The surface that this nanobody covers is a patch of beta strands and neighbouring loops on its target, a DUF5666 domain-containing protein from Flavobacteriales. Every structure and binding outcome described here is predicted by computation, and none has been measured.

Target sequence: MKYLFLLITLCCFGIGQSQESNIYSKFKTGKFSYEGNSGKVEIIRTEKKNIEIFNNGKSKLINEIKWINDSTYILTHKKSINASGCLDKGDWVKSTIIKVDGNSYTIKAISNKCGEGQTVIHKTE

Starting nanobody: QVQLQESGGGLVQAGGSLRLSCAASGNIISRSSMGWYRQAPGKEREFVAAILRDGETRYADSVKGRFTISRDNAKNTVYLQMNSLKPEDTAVYYCASAFYNYWGQGTQVTVSS

In silico complex, binder last:
Amino acid sequence: MKYLFLLITLCCFGIGQSQESNIYSKFKTGKFSYEGNSGKVEIIRTEKKNIEIFNNGKSKLINEIKWINDSTYILTHKKSINASGCLDKGDWVKSTIIKVDGNSYTIKAISNKCGEGQTVIHKTE
Amino acid sequence: QVQLQESGGGLVQAGGSLRLSCAASGNIISRSSMGWYRQAPGKEREFVAAILRDGETRYADSVKGRFTISRDNAKNTVYLQMNSLKPEDTAVYYCASAFYNYWGQGTQVTVSS
């Protein structure tokens, strides 16, 4: 009887605490890196922004990020700093996580301007 | 896994022209946006040109009007026509998809003054 009460109470608290704990949830925010076409790219990701930084900190791609489900997010391009590429302001990249491996994930990306691609992204912080 | 092979580099005098080729393994050229990147000694690799899946082209400001990217899907090949070459165009040129980090060996372009 006492254990059953305790388990029910923990289950209710656990239900309220577990709503965002899936294999993708750790990738919603933080710092990441990947190997891009211009060398190593660092990412600073907040709830609303995804900023790619390369060229020894001199170049940035400033995007908004919106998760449309647990495994898929859209980057909407806002500004480039000391960078050239295929994205203009308002262009987008849709990234679907197709594999999770510890603190790394593989995305399949599709863009209205850049076409499609696939890469591994590593969470660093 | 995609493998890319660049060719067509060489030594050319300023004002001259070269045409680079990029042959791909697999069917990526027709299904993905493709690009050219370059790296000069002591510098970071930089974007040069892209041809999007729908055929739209994009260029770095430094090469607009001088370089033309094109694609031949039947030959599974992307080209970079480089005209009015300048010494600052001297670099190793790499072919890649717009999102992938796959590289070939690159092809050296040297523009003498």
């Amino acid at each position: 009887m006492k254990y059953l009460f305790l388990l029910i109470t923990l289950c209710c608290f656990g239900i309220g605490q577990s709503q965002e704990s899936n294999i993708y949830s750790k990738f919603k925010t933080g710092k990441f890196s990947y190997e891009g076409n211009s060398g190593k790219v660092e990412i600073i990701r907040t709830e609303k922004k995804n900023i790619e930084i390369f060229n020894n900190g001199k170049s940035k791609l400033i995007n908004e990020i919106k998760w449309i489900n647990d495994s898929t997010y859209i980057l909407t391009h806002k500004k480039s700093i000391n960078a050239s590429g295929c994205l203009d302001k308002g262009d987008w990249v849709k990234s679907t996580i197709i594999k999770v491996d510890g603190n790394s994930y593989t995305i399949k990306a599709i863009s209205n301007k850049c076409g499609e691609g696939q890469t591994v992204i590593h969470k660093t912080e | 896994q995609v493998q890319l092979q660049e060719s067509g580099g060489g030594l050319v005098q300023a004002g001259g022209s070269l045409r680079l080729s990029c042959a791909a393994s697999g069917n990526i050229i027709s299904r993905s946006s493709m690009g050219w990147y370059r790296q000069a000694p002591g510098k970071e690799r930089e974007f040069v040109a892209a041809i999007l899946r729908d055929g739209e082209t994009r260029y770095a400001d430094s090469v607009k009007g001088r370089f033309t990217i094109s694609r031949d899907n039947a030959k599974n090949t992307v080209y970079l026509q480089m005209n009015s070459l300048k010494p600052e165009d001297t670099a190793v040129y790499y072919c890649a998809s717009a999102f992938y980090n796959y590289w070939g060996q690159g092809t050296q372009v040297t523009v003498s003054s």

Residues are numbered sequentially along each chain, without an antibody numbering scheme. At the outset, the binder's CDR3 lies against the target's N37 and the stretch from A109 to G117, while CDR2 meets the target's C86, D88 and K113. Each round mutates the baseline, the best design so far, and is compared with it.

## Round 1: Positions 53 and 101

With R53->G in CDR2 and N101->D in CDR3, computed binding goes down. The binder's R53 has no stable contact to lose, whereas N101 hydrogen-bonds to the backbone of the target's E35. An aspartate might be repelled by that glutamate, but the variant has no reliable pose in which to check.

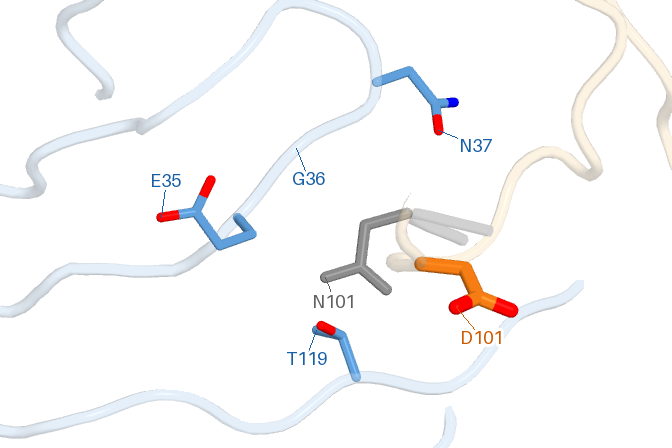
N101->D overlaid on the baseline pose near the target's E35, G36 and N37, with the old side chain gray, the new one orange and the target blue. Each close-up shows one of several predicted models, with close polar atoms joined by dashes; the text goes by what most predictions agree on, which may be fewer bonds.

## Round 2: Positions 52 and 101

Pairing L52->I in CDR2 with N101->D leaves computed binding essentially unchanged, and the baseline stands. Isoleucine keeps leucine's contact with the target's C86, while D101 leaves the target's E35 to hydrogen-bond with the backbone of Q118. Aspartate can thus be accommodated, which casts suspicion on the glycine in round 1.

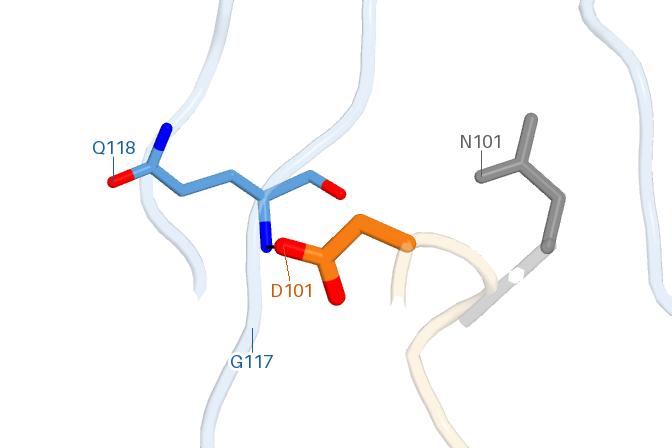
N101->D beside the target's G117 and Q118, with the old binder overlaid on the new pose.

## Round 3: Positions 58 and 100

R58->N in CDR2 and Y100->K in CDR3 send computed binding down. In the baseline, R58 forms a salt bridge with the target's D88, and Y100 rests on the target's G117. No dependable pose emerges, and losing either the charge or the ring could be responsible.

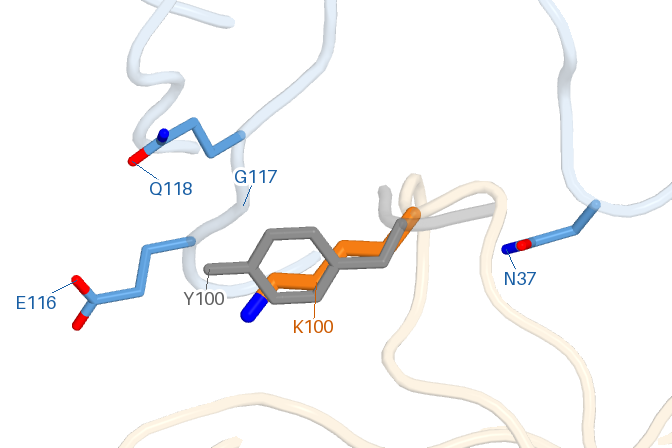
Y100->K overlaid on the baseline pose near the target's E116, G117 and Q118.

## Round 4: Positions 58 and 99

Computed binding goes down sharply with R58->W and F99->H, and the pose becomes uncertain. Tryptophan cannot replace the salt bridge to the target's D88. Histidine also brings polarity to the largely nonpolar patch that F99 covers, around the target's V93, A109 and C114.

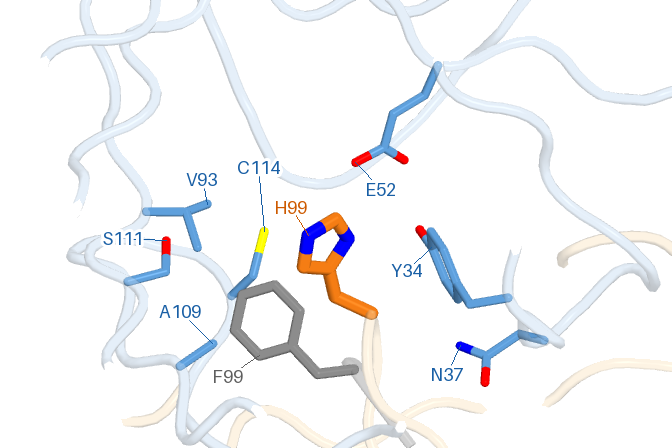
F99->H among the target's V93, A109, S111 and C114.

## Round 5: Positions 53 and 98

R53->V, together with A98->M in CDR3, makes computed binding go up, and both enter the baseline. Unlike the arginine, V53 settles against the target's K113, C114 and G115. M98 reaches the target's G85, giving up alanine's contact with C114 and backbone hydrogen bond to N37. Added nonpolar contact plausibly explains the gain, though neither mutation can be credited alone.

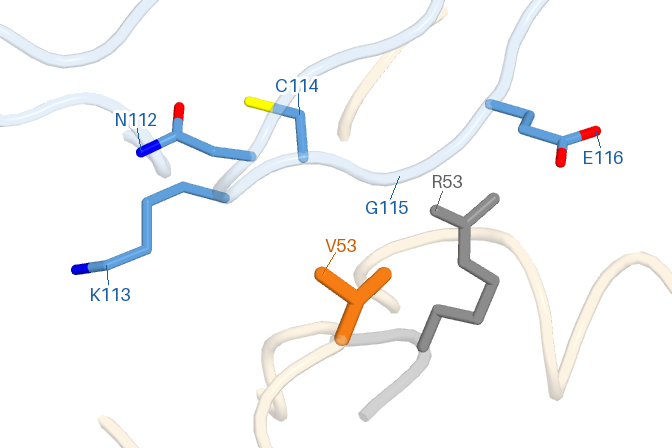
R53->V beside the target's K113, C114 and G115.

## Round 6: Positions 33 and 58

When S33->W in CDR1 accompanies R58->H, computed binding goes down steeply and no convincing pose remains. The binder's S33 sits close enough to the target's C114 for a hydrogen bond between backbones, probably leaving little room for tryptophan. Histidine, short and mostly neutral, is a poor substitute for R58 opposite the target's D88.

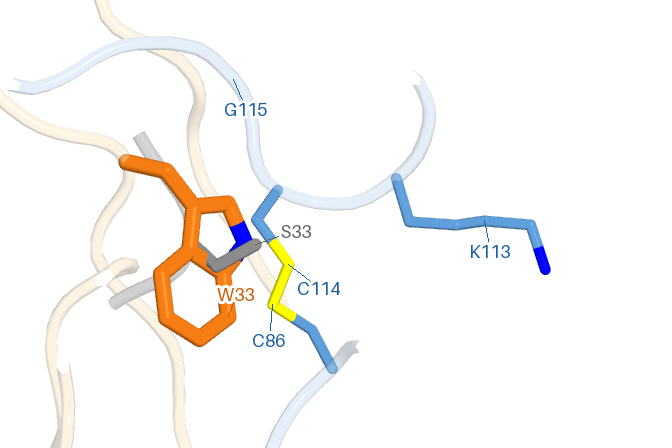
S33->W near the target's C86, K113 and C114.

## Round 7: Positions 32 and 100

S32->D in CDR1 and Y100->K bring computed binding down, without a trustworthy pose. S32 only grazes the target's E116, and an aspartate would put like charges together. Lysine also removes a ring that now lies against the target's Y34, A109 and G117 to T119.

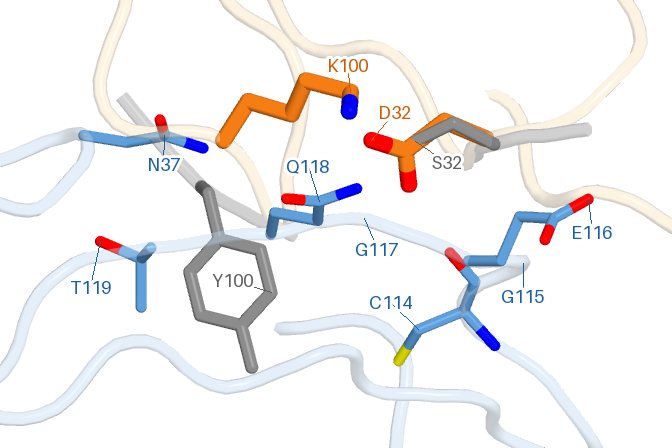
Y100->K and S32->D along the target's C114 to T119.

## Round 8: Positions 52 and 53

Computed binding goes down with L52->Q and V53->I. Glutamine makes the contact with the target's C86 more polar, and isoleucine adds bulk against the target's K113 to G115. With the pose unresolved, either could be the cause.

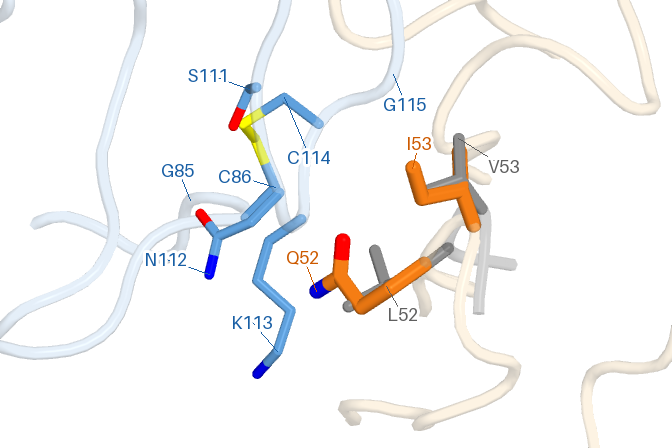
V53->I and L52->Q near the target's C86, K113 and C114.

## Round 9: Positions 52 and 99

L52->E and F99->Y drive computed binding far down, leaving no credible pose. Both add polar groups at nonpolar contacts: a carboxylate by the target's C86, and a hydroxyl by its V93 and A109. The cost of burying such groups may explain the loss.

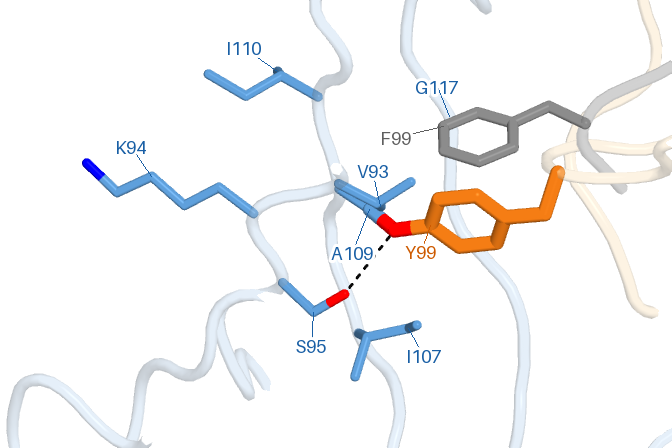
F99->Y near the target's V93, S95, I107 and A109.

## Round 10: Positions 32 and 33

After S32->R and S33->A, computed binding goes up, and the pair is carried forward. Where serine hardly made contact, R32 hydrogen-bonds to the backbone of the target's E116. A33 loses serine's hydrogen bond to the target's K113, but keeps the backbone bond with C114 and also touches C86. The binder's D54 gains a salt bridge with K113, so the benefit may be spread across both loops.

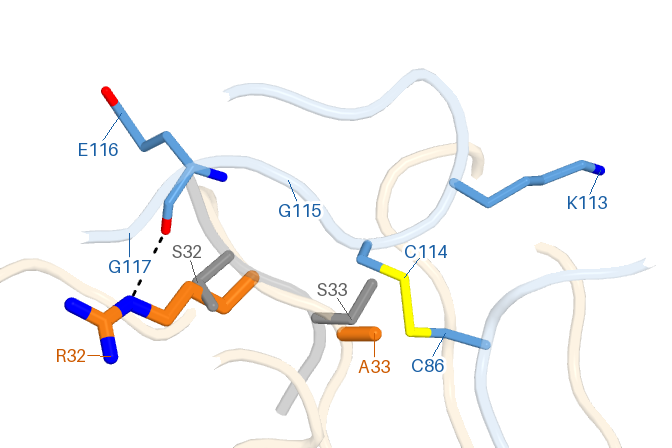
S33->A and S32->R beside the target's C86, C114 and E116.

## Round 11: Positions 31 and 52

With R31->S in CDR1 and L52->S, computed binding goes down. S31 retains the backbone hydrogen bond with the target's E116 but forfeits arginine's salt bridge to it. S52 loses the target's C86 and only brushes K113. Both side chains appear too short to reach their former partners.

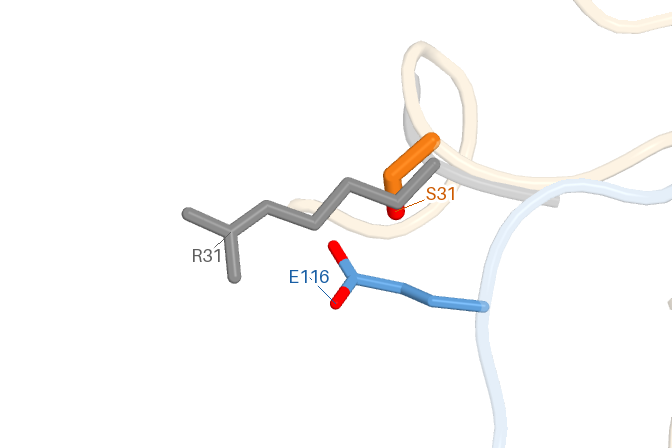
R31->S opposite the target's E116.

## Round 12: Positions 58 and 98

R58->Y and M98->V take computed binding down markedly, and the binder cannot be placed with confidence. R58 links to the target's G85 backbone and D88, while M98 lies on the target's G85 and C86. Tyrosine lacks the charge and valine the reach, so the pair probably loosens the hold on this loop.

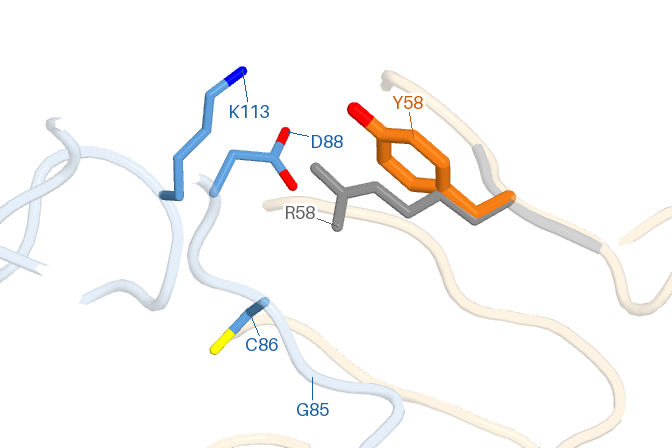
R58->Y overlaid on the baseline pose near the target's G85, C86 and D88.

## Round 13: Positions 33 and 99

Computed binding goes a long way down with A33->P and F99->L, and the pose is undetermined. Proline constrains the chain and has no amide hydrogen, which could disrupt the backbone bond with the target's C114. Leucine offers a smaller surface to the patch around the target's A109.

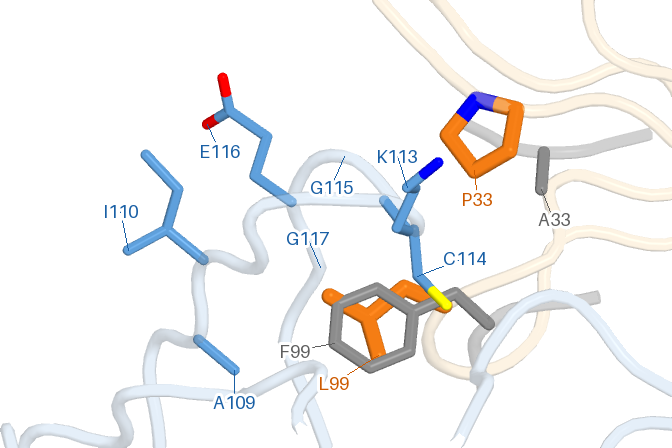
F99->L and A33->P near the target's A109 and K113 to G117.

## Round 14: Position 99

F99->L alone makes computed binding go up, and it joins the baseline. Leucine keeps the target's V93, A109, C114, E116 and G117 while releasing S111 and G115. In the framework, the binder's Y37 regains the target's N37, and E44 its hydrogen bond to the target's N56, although D54 loses its salt bridge. The smaller side chain may let the nanobody seat better. This result also points to proline as the problem in round 13.

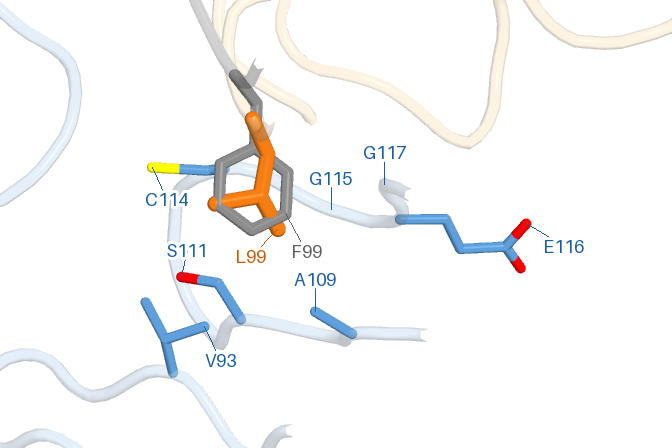
F99->L among the target's V93, A109, C114 and G117.

## Round 15: Position 58

Under R58->Y alone, computed binding goes down sharply. Tyrosine only skims the target's G85 and D88, losing arginine's hydrogen bond, salt bridge and contact with C86. These interactions seem to outweigh arginine's proximity to the target's positively charged K113, consistent with the decline in every round that replaces R58.

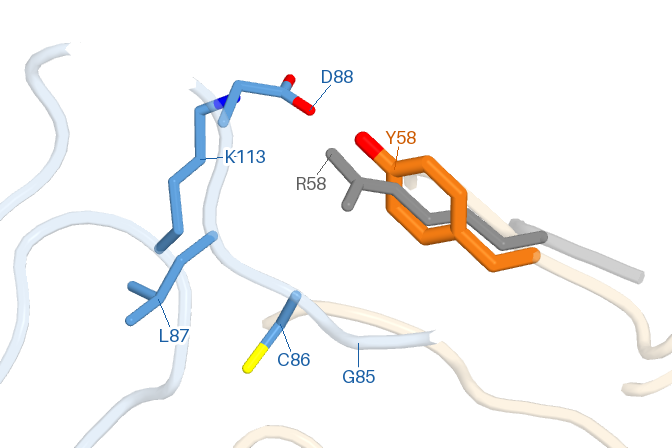
R58->Y near the target's G85, C86, D88 and K113.

## Round 16: Position 52

L52->A sends computed binding down. Alanine touches the target's K113 but no longer reaches C86. Taken with the tolerated isoleucine and the declines involving glutamine, glutamate and serine, this suggests a need for a sizeable nonpolar side chain.

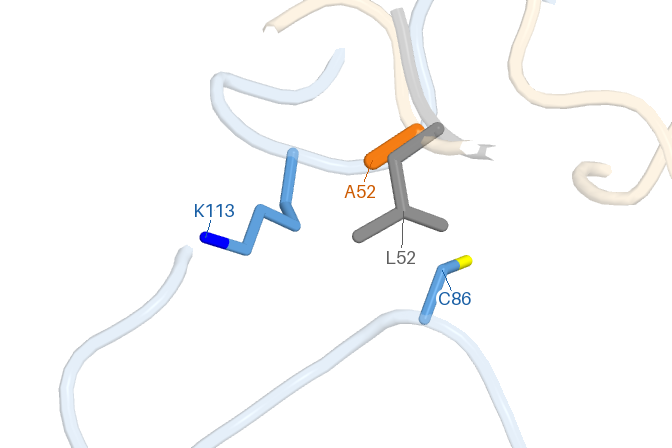
L52->A beside the target's C86 and K113.

## Round 17: Position 97

Computed binding goes down with S97->L in CDR3. Serine makes only glancing contact with the target's N37 and E116. L97 gains a backbone hydrogen bond to N37, while the binder's N101 loses one to the target's G36. This exchange does not clearly explain the decline.

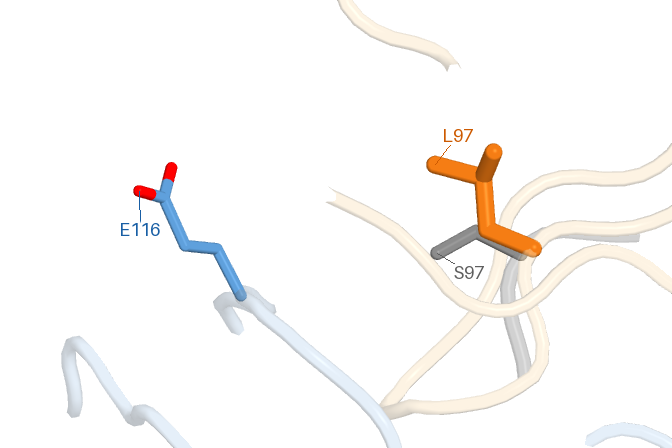
S97->L near the target's E116.

## What the target asks of a binder

The best design comes from round 14 and carries S32->R, S33->A, R53->V, A98->M and F99->L. Its computed binding is far above that of the start, and its interface is predicted with confidence.

Final nanobody: QVQLQESGGGLVQAGGSLRLSCAASGNIISRRAMGWYRQAPGKEREFVAAILVDGETRYADSVKGRFTISRDNAKNTVYLQMNSLKPEDTAVYYCASMLYNYWGQGTQVTVSS

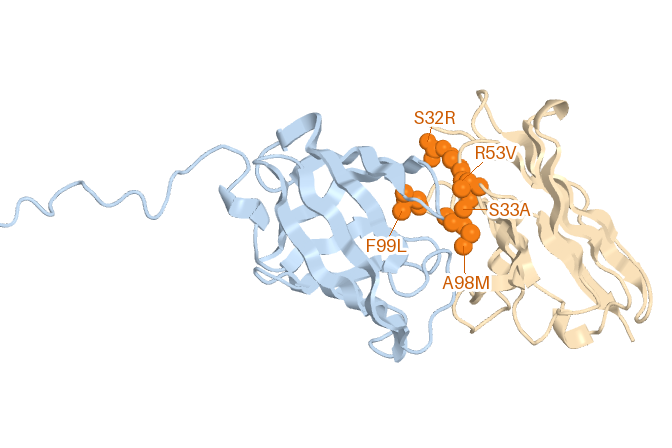
The final complex, with the target pale blue, the binder pale orange and the side chains that differ from the start as orange spheres.

The predictions favor a nonpolar centre over the target's C86, C114, V93 and A109. Binder position 99 does best with leucine, and position 52 suits leucine or isoleucine. A small residue at 33, valine at 53 and methionine at 98 complete this centre, though these are only tested in pairs. The binder's Y100 extends it toward the target's Y34 and I107.

Around the edge, the predictions favor arginine at binder position 58, facing the target's D88, and less certainly at 31 and 32, beside the target's E116. They disfavor replacing R58, shrinking L52 and putting leucine at 97. Paired mutations also suggest avoiding polar groups at 52 and 99, tryptophan or proline at 33, aspartate at 32 and lysine at 100.